The starting design was a 113-residue nanobody set against a Crp/Fnr family transcriptional regulator from Methylorubrum, meeting it with all three CDR loops and part of the framework.

Target sequence: MVHLDPIQARPNIRLGSSGETGIGPLLLLIEPDPVVGLDLADALKGAGLRVFGPLPDAASGLTLLPHVSPDYVVIGLLQGDEAGANLIVSLRLRSIPFVAHGSPDATGGVPVDVLLYEPVLAQDVVASVLALPDGRAA

Starting nanobody: QVQLQESGGGLVQAGGSLRLSCAASGNTSILNVMGWYRQAPGKEREFVAAILRSGSAVYADSVKGRFTISRDNAKNTVYLQMNSLKPEDTAVYYCASIKYDYWGQGTQVTVSS

Predicted structure:
Amino acid sequence: MVHLDPIQARPNIRLGSSGETGIGPLLLLIEPDPVVGLDLADALKGAGLRVFGPLPDAASGLTLLPHVSPDYVVIGLLQGDEAGANLIVSLRLRSIPFVAHGSPDATGGVPVDVLLYEPVLAQDVVASVLALPDGRAA
Amino acid sequence: QVQLQESGGGLVQAGGSLRLSCAASGNTSILNVMGWYRQAPGKEREFVAAILRSGSAVYADSVKGRFTISRDNAKNTVYLQMNSLKPEDTAVYYCASIKYDYWGQGTQVTVSS
Repeated sequence: MVHLDPIQARPNIRLGSSGETGIGPLLLLIEPDPVVGLDLADALKGAGLRVFGPLPDAASGLTLLPHVSPDYVVIGLLQGDEAGANLIVSLRLRSIPFVAHGSPDATGGVPVDVLLYEPVLAQDVVASVLALPDGRAA
Repeated sequence: QVQLQESGGGLVQAGGSLRLSCAASGNTSILNVMGWYRQAPGKEREFVAAILRSGSAVYADSVKGRFTISRDNAKNTVYLQMNSLKPEDTAVYYCASIKYDYWGQGTQVTVSS
């Protein structure tokens, strides 16, 4: 049995798109639970990501998304979150790779490539982000 | 390149107010999303608030309703008005350019109980 430990793996994030500037990849974190948000932010930073957030809601993410142009997004979704569904649509239109966590009906029926059901561990979120494709050349 | 300099920190009683300033200089035309982060002793730096050049603002949940971020684009200065301060707001506050990872030196805010 081959042991793969995605939590200890180096990020999939390519410096090629960001390496010209000399700064690491930027991740936008949307997380309504402030305790979960701080825990996730710490874990993502430990994996080599620059973290913007946690922002408390998807509406804040929608406002900032065109102006920040993150390389990755992590979204914590709440039940009945129309702004969350709208953010997912916007991310897909912009070809920004993302990980969502929450209940399946929080997506408003919008397809989500990576959706983690609660309860979720910070290490599982990190592993999922590290497995995302290199999304954007900057 | 851009330089950011914070000012306005200090010691204040719980329930009090402070206003922080962040002056940007250098090639400031590239700055759009500006923000404040804070770092308490022994903790990681955490997001506080951000503002677009247009004036649209977003806030961390822990400060929403108590803090107001604003900016004066003509002066290339961003402000953080902090009201109803609590001891847990004690931290070094940093001004940052979100997209381009420019950071100020930080200003200490201490809230005594």

All structures and outcomes here were computed rather than measured, and real binding may differ. Numbering runs sequentially along each chain and follows no antibody scheme.

The centre of the interface was hydrophobic. Binder Phe47, Ala50 and Ile98 gathered around target Phe52, while binder Val33, Leu52 and Val58 lay along a helical stretch bearing target Ser60, Leu64, His67 and Val68. Binder Asn32 hydrogen-bonded to target His67, binder Arg45 made a backbone hydrogen bond with target Lys45, and binder Asp101 formed a salt bridge with target Arg50. Each mutant was made from the best design so far, called the parent sequence, and compared with it.

With tyrosine in place of Val58 and threonine in place of Ile98, one would expect the first mutant to bind far more weakly than the parent sequence. Val58 had rested against target Ser60 and Leu64, and Ile98 against target Phe52 and Val68. The mutant could not be placed reliably. A hydroxyl in that greasy patch may have been costly, but the two swaps could not be separated.

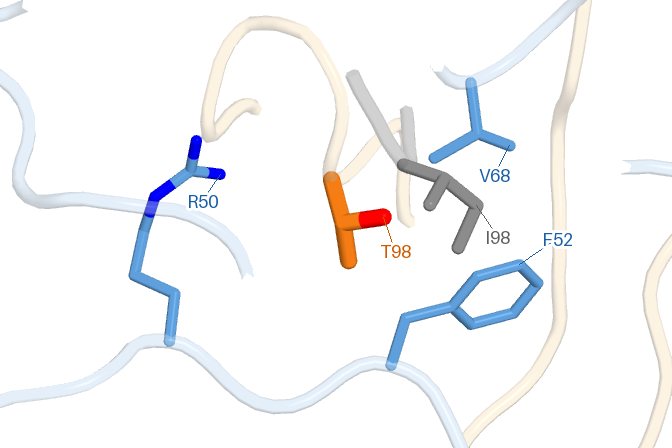
Threonine in place of Ile98, overlaid on the parent pose near target Arg50, Phe52 and Val68, with the old side chain gray, the new one orange and target residues blue. Throughout, dashed lines are the polar contacts of just the one model drawn; the text follows the consensus of the predictions, so the two can differ.

A mutant with phenylalanine in place of Leu52 and proline in place of Ile98 was set against the parent sequence, and its predicted binding was far inferior. Binder Leu52 had leaned on target Leu64 and His67, and no dependable arrangement replaced the old one. The ring may have crowded the helix, or proline may have distorted the approach of CDR3 to target Phe52.

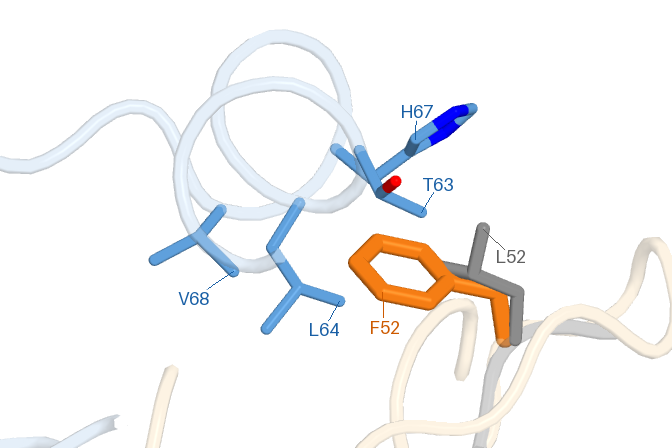
Phenylalanine in place of Leu52, overlaid on the parent pose near target Thr63, Leu64, His67 and Val68.

Phenylalanine in place of Tyr59 was tried with tryptophan in place of Asp101, and modelled binding rose sharply. Position 59 only grazed target Pro56 before and after. Position 101 gave up its salt bridge, but the indole lay against target Arg50 and also reached Pro11 and Leu26. The pose shifted, bringing binder Val33, Val58 and Asp61 against target Leu64, Leu55 and Pro34, respectively. Broad nonpolar contact plausibly outweighed the charge pair, although neither swap was tested alone. Both were carried forward.

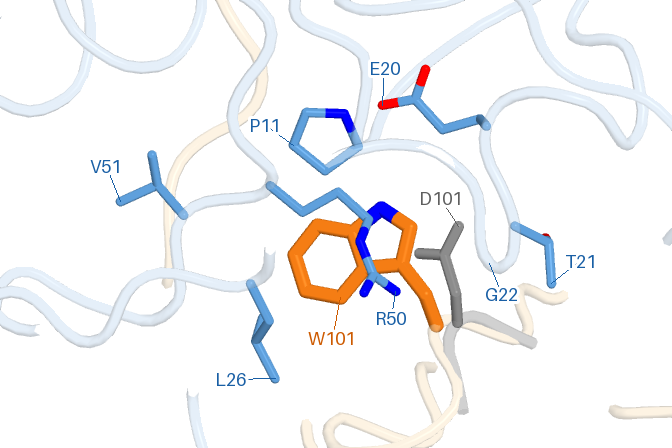
Tryptophan in place of Asp101 near target Pro11, Leu26 and Arg50, with the old binder laid onto the new pose.

Predicted binding with phenylalanine in place of Val33 and valine in place of Ile98 was greatly reduced. Val33 had nestled among target Leu64, His67 and Val68, and Ile98 had bridged target Phe52 and Val68. The mutant had no trustworthy placement; enlarging one side chain while shortening the other may have spoiled their shared fit.

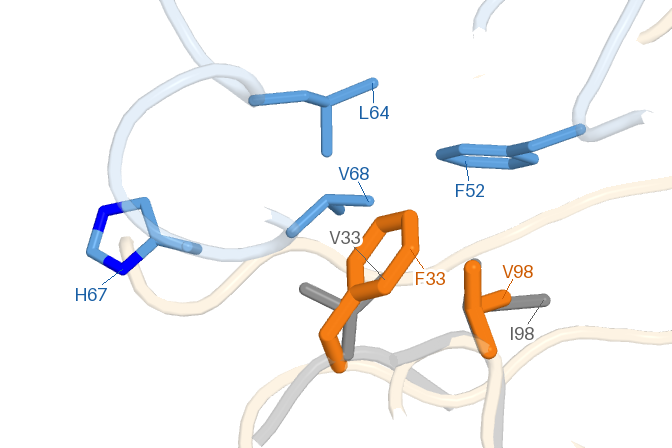
Phenylalanine in place of Val33 and valine in place of Ile98, overlaid on the parent pose near target Phe52, Leu64, His67 and Val68.

The computed outcome of serine in place of Val33 and leucine in place of Tyr100 was a large loss of engagement. Tyr100 had only brushed target Thr21 and Arg50, whereas Val33 had supplied nonpolar contact with the helix that serine would struggle to match. With the new complex uncertain, either swap could have been responsible.

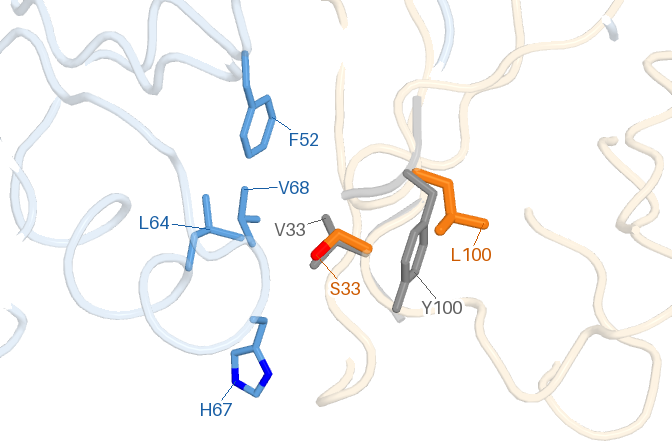
Serine in place of Val33 and leucine in place of Tyr100, overlaid on the parent pose with target Phe52, Leu64, His67 and Val68.

With phenylalanine in place of Asn32, one would expect much weaker binding than from the parent sequence. The CDR1 asparagine had both pressed against target His67 and hydrogen-bonded to it. Phenylalanine, whose side chain cannot make that bond, hardly reached the histidine. The pose shifted and binder Val58 gained contact with target Ser60, apparently too little to compensate.

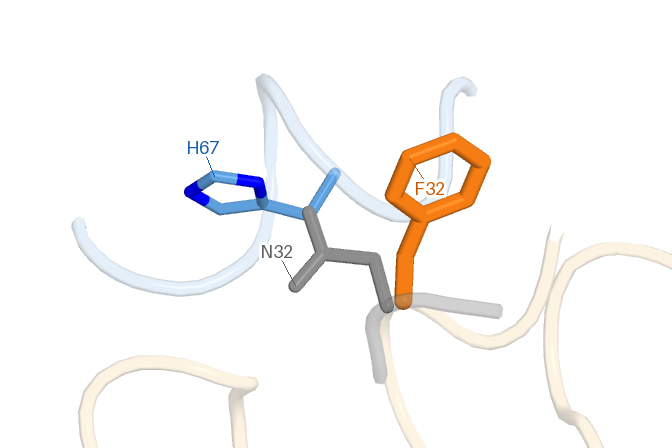
Phenylalanine in place of Asn32, beside target His67.

Set against the parent sequence, a mutant with valine in place of Lys99 and leucine in place of Tyr102 showed superior predicted binding. Val99 kept the lysine's contact with target Val68, while Leu102 left target Thr21 and merely skimmed Leu15 and Gly16. In the shifted pose, binder Val33 traded target Leu64 for Phe52, binder Val58 gained target Ser60, and binder Ile98 lost target Val68. Binder Glu44 also came near the like-charged target Asp42. An uncharged neighbour may have suited Val68 better, but these mixed changes did not single out a cause. Both swaps were kept.

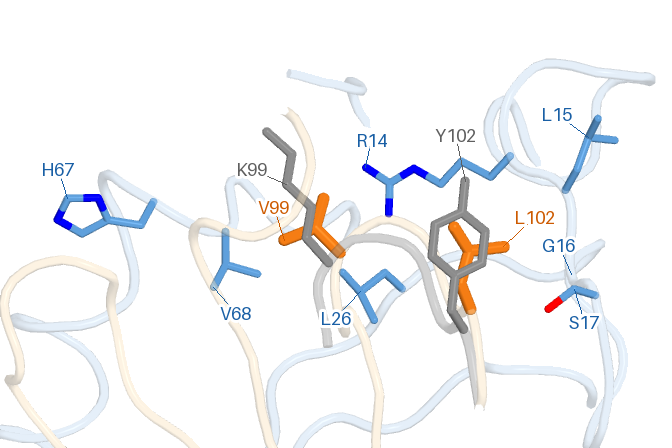
Valine in place of Lys99 and leucine in place of Tyr102, with target Leu15, Gly16, His67 and Val68.

Histidine was tried in place of Val58, and modelled binding rose. The CDR2 valine had contacted target Leu55, Ser60 and Leu64. Histidine let go of Leu55, kept the other two, reached Thr63 and hydrogen-bonded to Ser60. A polar ring seemed well matched to a helix face that mixed hydroxyls with a leucine. This mutant became the parent sequence.

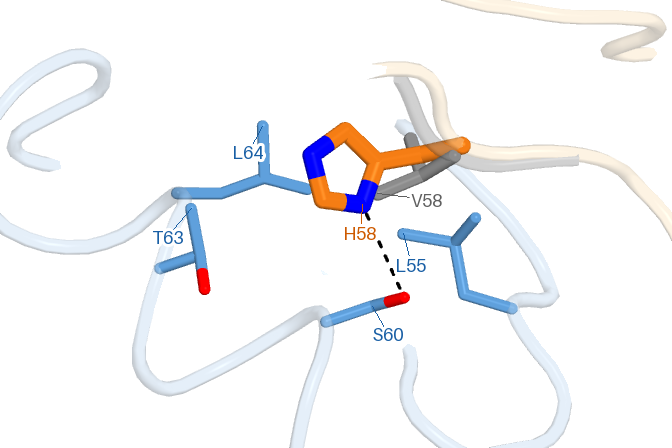
Histidine in place of Val58, with target Leu55, Ser60, Thr63 and Leu64.

Expected binding with valine in place of Tyr100 and serine in place of Trp101 was greatly reduced. Tyr100 had lightly touched target Asn12 and Arg50, and Trp101 had covered target Leu26 and Arg50. No convincing complex emerged, perhaps because removing two aromatic rings left CDR3 too little surface for this patch.

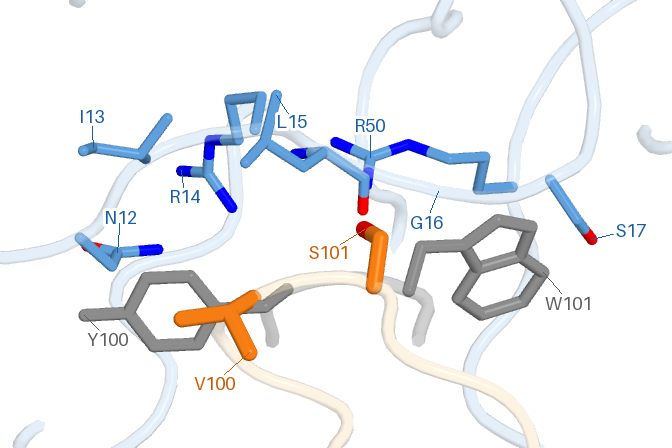
Valine in place of Tyr100 and serine in place of Trp101, overlaid on the parent pose near target Asn12 through Ser17 and Arg50.

The predicted outcome of leucine in place of Val33 was essentially no change in engagement. Valine had touched target Phe52, His67 and Val68, whereas leucine retained only Phe52. Those helix contacts therefore seemed dispensable when an aliphatic side chain still met the ring. The parent sequence kept its valine.

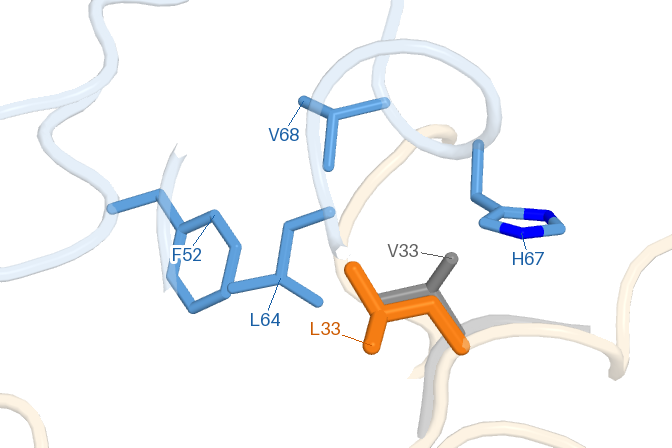
Leucine in place of Val33, with target Phe52, Leu64, His67 and Val68.

With histidine in place of Leu52 and glutamine in place of Leu102, one would expect far weaker binding. In the parent sequence, Leu52 sat against target Leu64 and His67, while Leu102 had no lasting contact. That made added polarity at binder position 52 a reasonable suspect, though the mutant's pose was unresolved and neither swap was isolated.

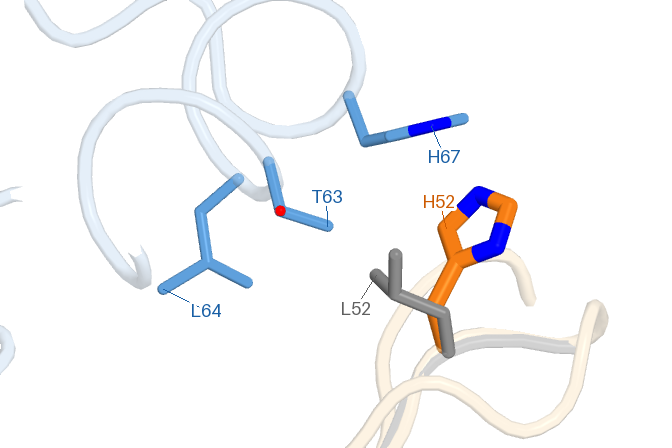
Histidine in place of Leu52, overlaid on the parent pose near target Thr63, Leu64 and His67.

A mutant with glycine in place of both Ser56 and Ile98 was compared with the parent sequence, and its computed binding was far inferior. Position 56 lost a faint contact with target Thr63. The nanobody sat differently altogether, with position 98 away from target Phe52 and just skirting Val35, Val36 and Asp39. Losing a central side chain, loosening two loops, or both may have undone the original fit.

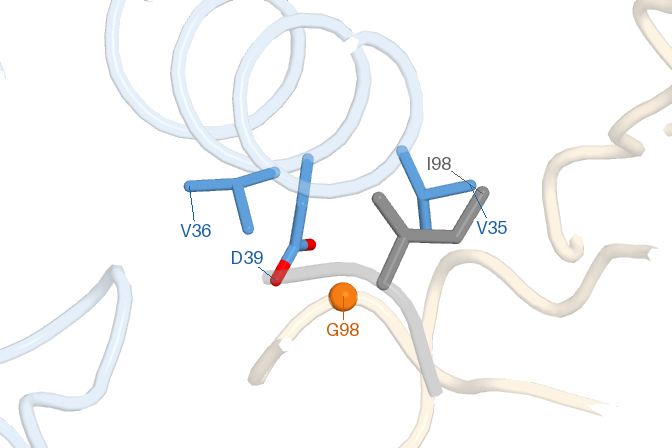
Glycine in place of Ile98 near target Val35, Val36 and Asp39, with the old binder laid onto the new pose.

Asparagine in place of Ser56 was tried with phenylalanine in place of Leu102, and modelled binding dropped steeply. Ser56 had scarcely met target Thr63, and Leu102 had no steady partner, yet the mutant could not be positioned with confidence. The contacts did not explain this result.

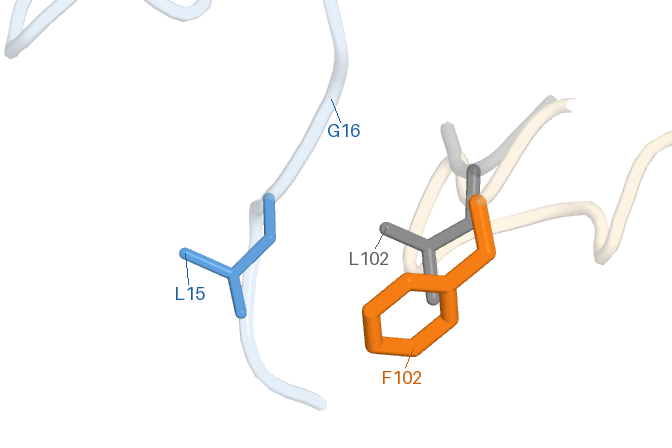
Phenylalanine in place of Leu102, overlaid on the parent pose near target Leu15 and Gly16.

Predicted binding with valine in place of Tyr100, this time alone, was reduced. The light contacts with target Asn12 and Arg50 disappeared and the pose shifted. Binder Ile98 regained target Val68, but binder Val33, Glu44 and Val99 parted from target Phe52, Lys45 and Val68, respectively. The tyrosine may thus have helped orient the nanobody. The loss was milder than when serine had also replaced Trp101, suggesting that the tryptophan mattered in its own right.

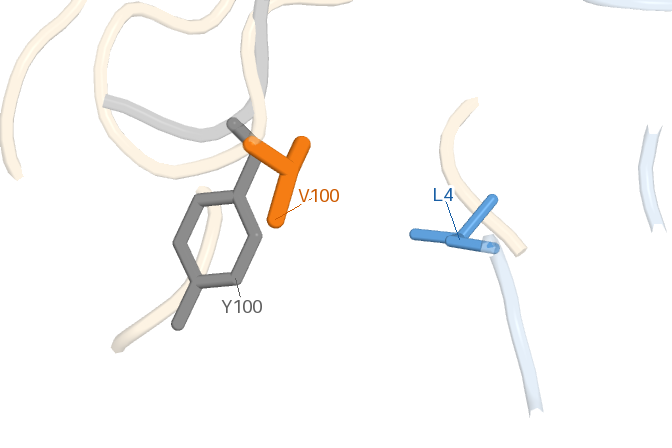
Valine in place of Tyr100, with target Leu4 drawn and the old binder laid onto the new pose.

The computed outcome of tyrosine in place of His58 and isoleucine in place of Tyr100 was a loss of engagement. Tyr58 still lay against target Ser60 and Leu64, but hydrogen-bonded to Thr63 instead of Ser60, and Ile100 only grazed target Arg50. Binder Leu52 lost target Leu64, and binder Lys64 lost a salt bridge with target Asp57. Since replacing Tyr100 had already been costly alone, the decline could not be pinned on Tyr58.

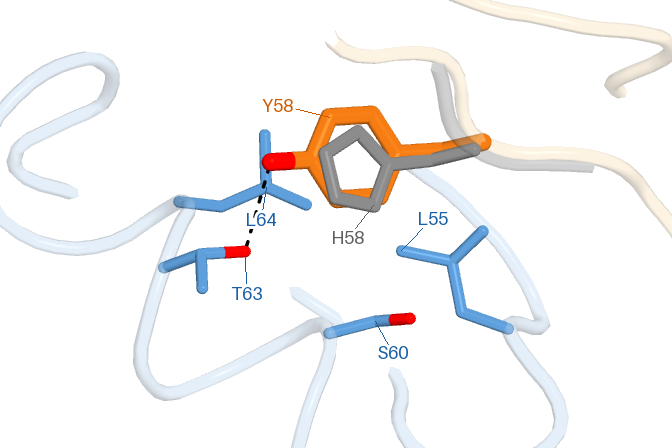
Tyrosine in place of His58, with target Leu55, Ser60, Thr63 and Leu64.

With tyrosine in place of Asn32 and leucine in place of Val33, one would expect much weaker binding. Asn32 had hydrogen-bonded to target His67, and Val33 had met target Phe52, His67 and Val68; the mutant's contacts could not be established. The leucine alone had been neutral, which pointed to the tyrosine and echoed the earlier aromatic swap at position 32.

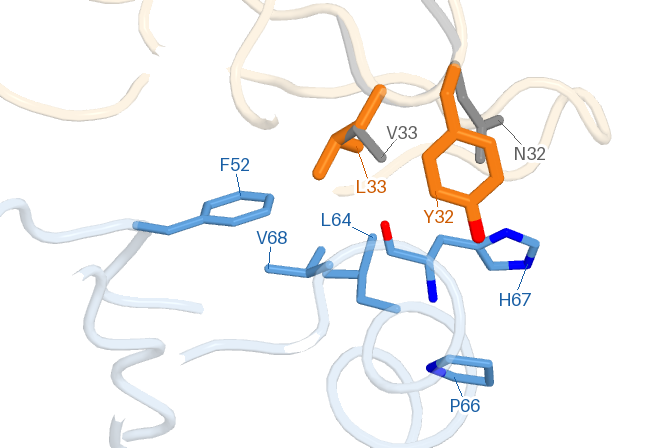
Tyrosine in place of Asn32 and leucine in place of Val33, overlaid on the parent pose near target Phe52, His67 and Val68.

The best design overall carried histidine in place of Val58, phenylalanine in place of Tyr59, valine in place of Lys99, tryptophan in place of Asp101 and leucine in place of Tyr102. Its interface was confidently modelled, and its predicted binding was far better than that of the starting design.

Final nanobody: QVQLQESGGGLVQAGGSLRLSCAASGNTSILNVMGWYRQAPGKEREFVAAILRSGSAHFADSVKGRFTISRDNAKNTVYLQMNSLKPEDTAVYYCASIVYWLWGQGTQVTVSS

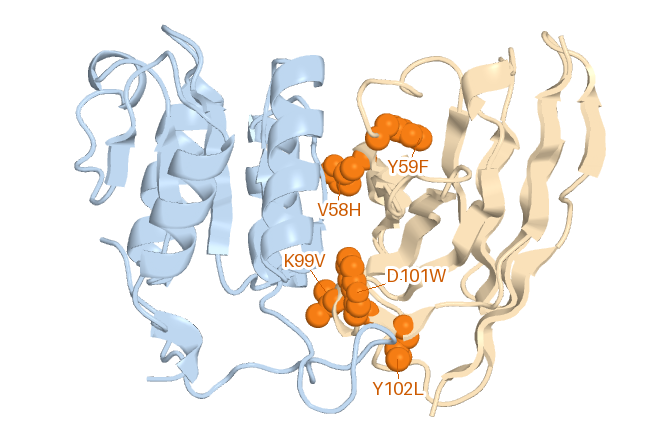
The whole final complex, with the target pale blue, the binder pale orange and the side chains that differ from the start as orange spheres.

The predictions favored a binder that covered target Phe52 and the neighbouring helix with nonpolar side chains: Phe47, Ala50, Leu52, Ile98, Val99 and either valine or leucine at 33. Around that core, they favored asparagine at 32 bonding to target His67, histidine at 58 bonding to target Ser60, and tryptophan at 101 across target Leu26 and Arg50, with binder Tyr100 retained beside it. The framework added polar links that were never varied, from binder Tyr37 to the backbone of target Val51, binder Arg45 to target Lys45, and binder Lys64 to target Asp57.

The predictions most directly disfavored aromatic rings at binder position 32 and valine at 100. On the weaker evidence of paired swaps, they also argued against replacing Ile98 or Leu52, shrinking Trp101, or putting serine or phenylalanine at 33. Even binder positions with little target contact, such as 56, 100 and 102, could not be assumed free to change.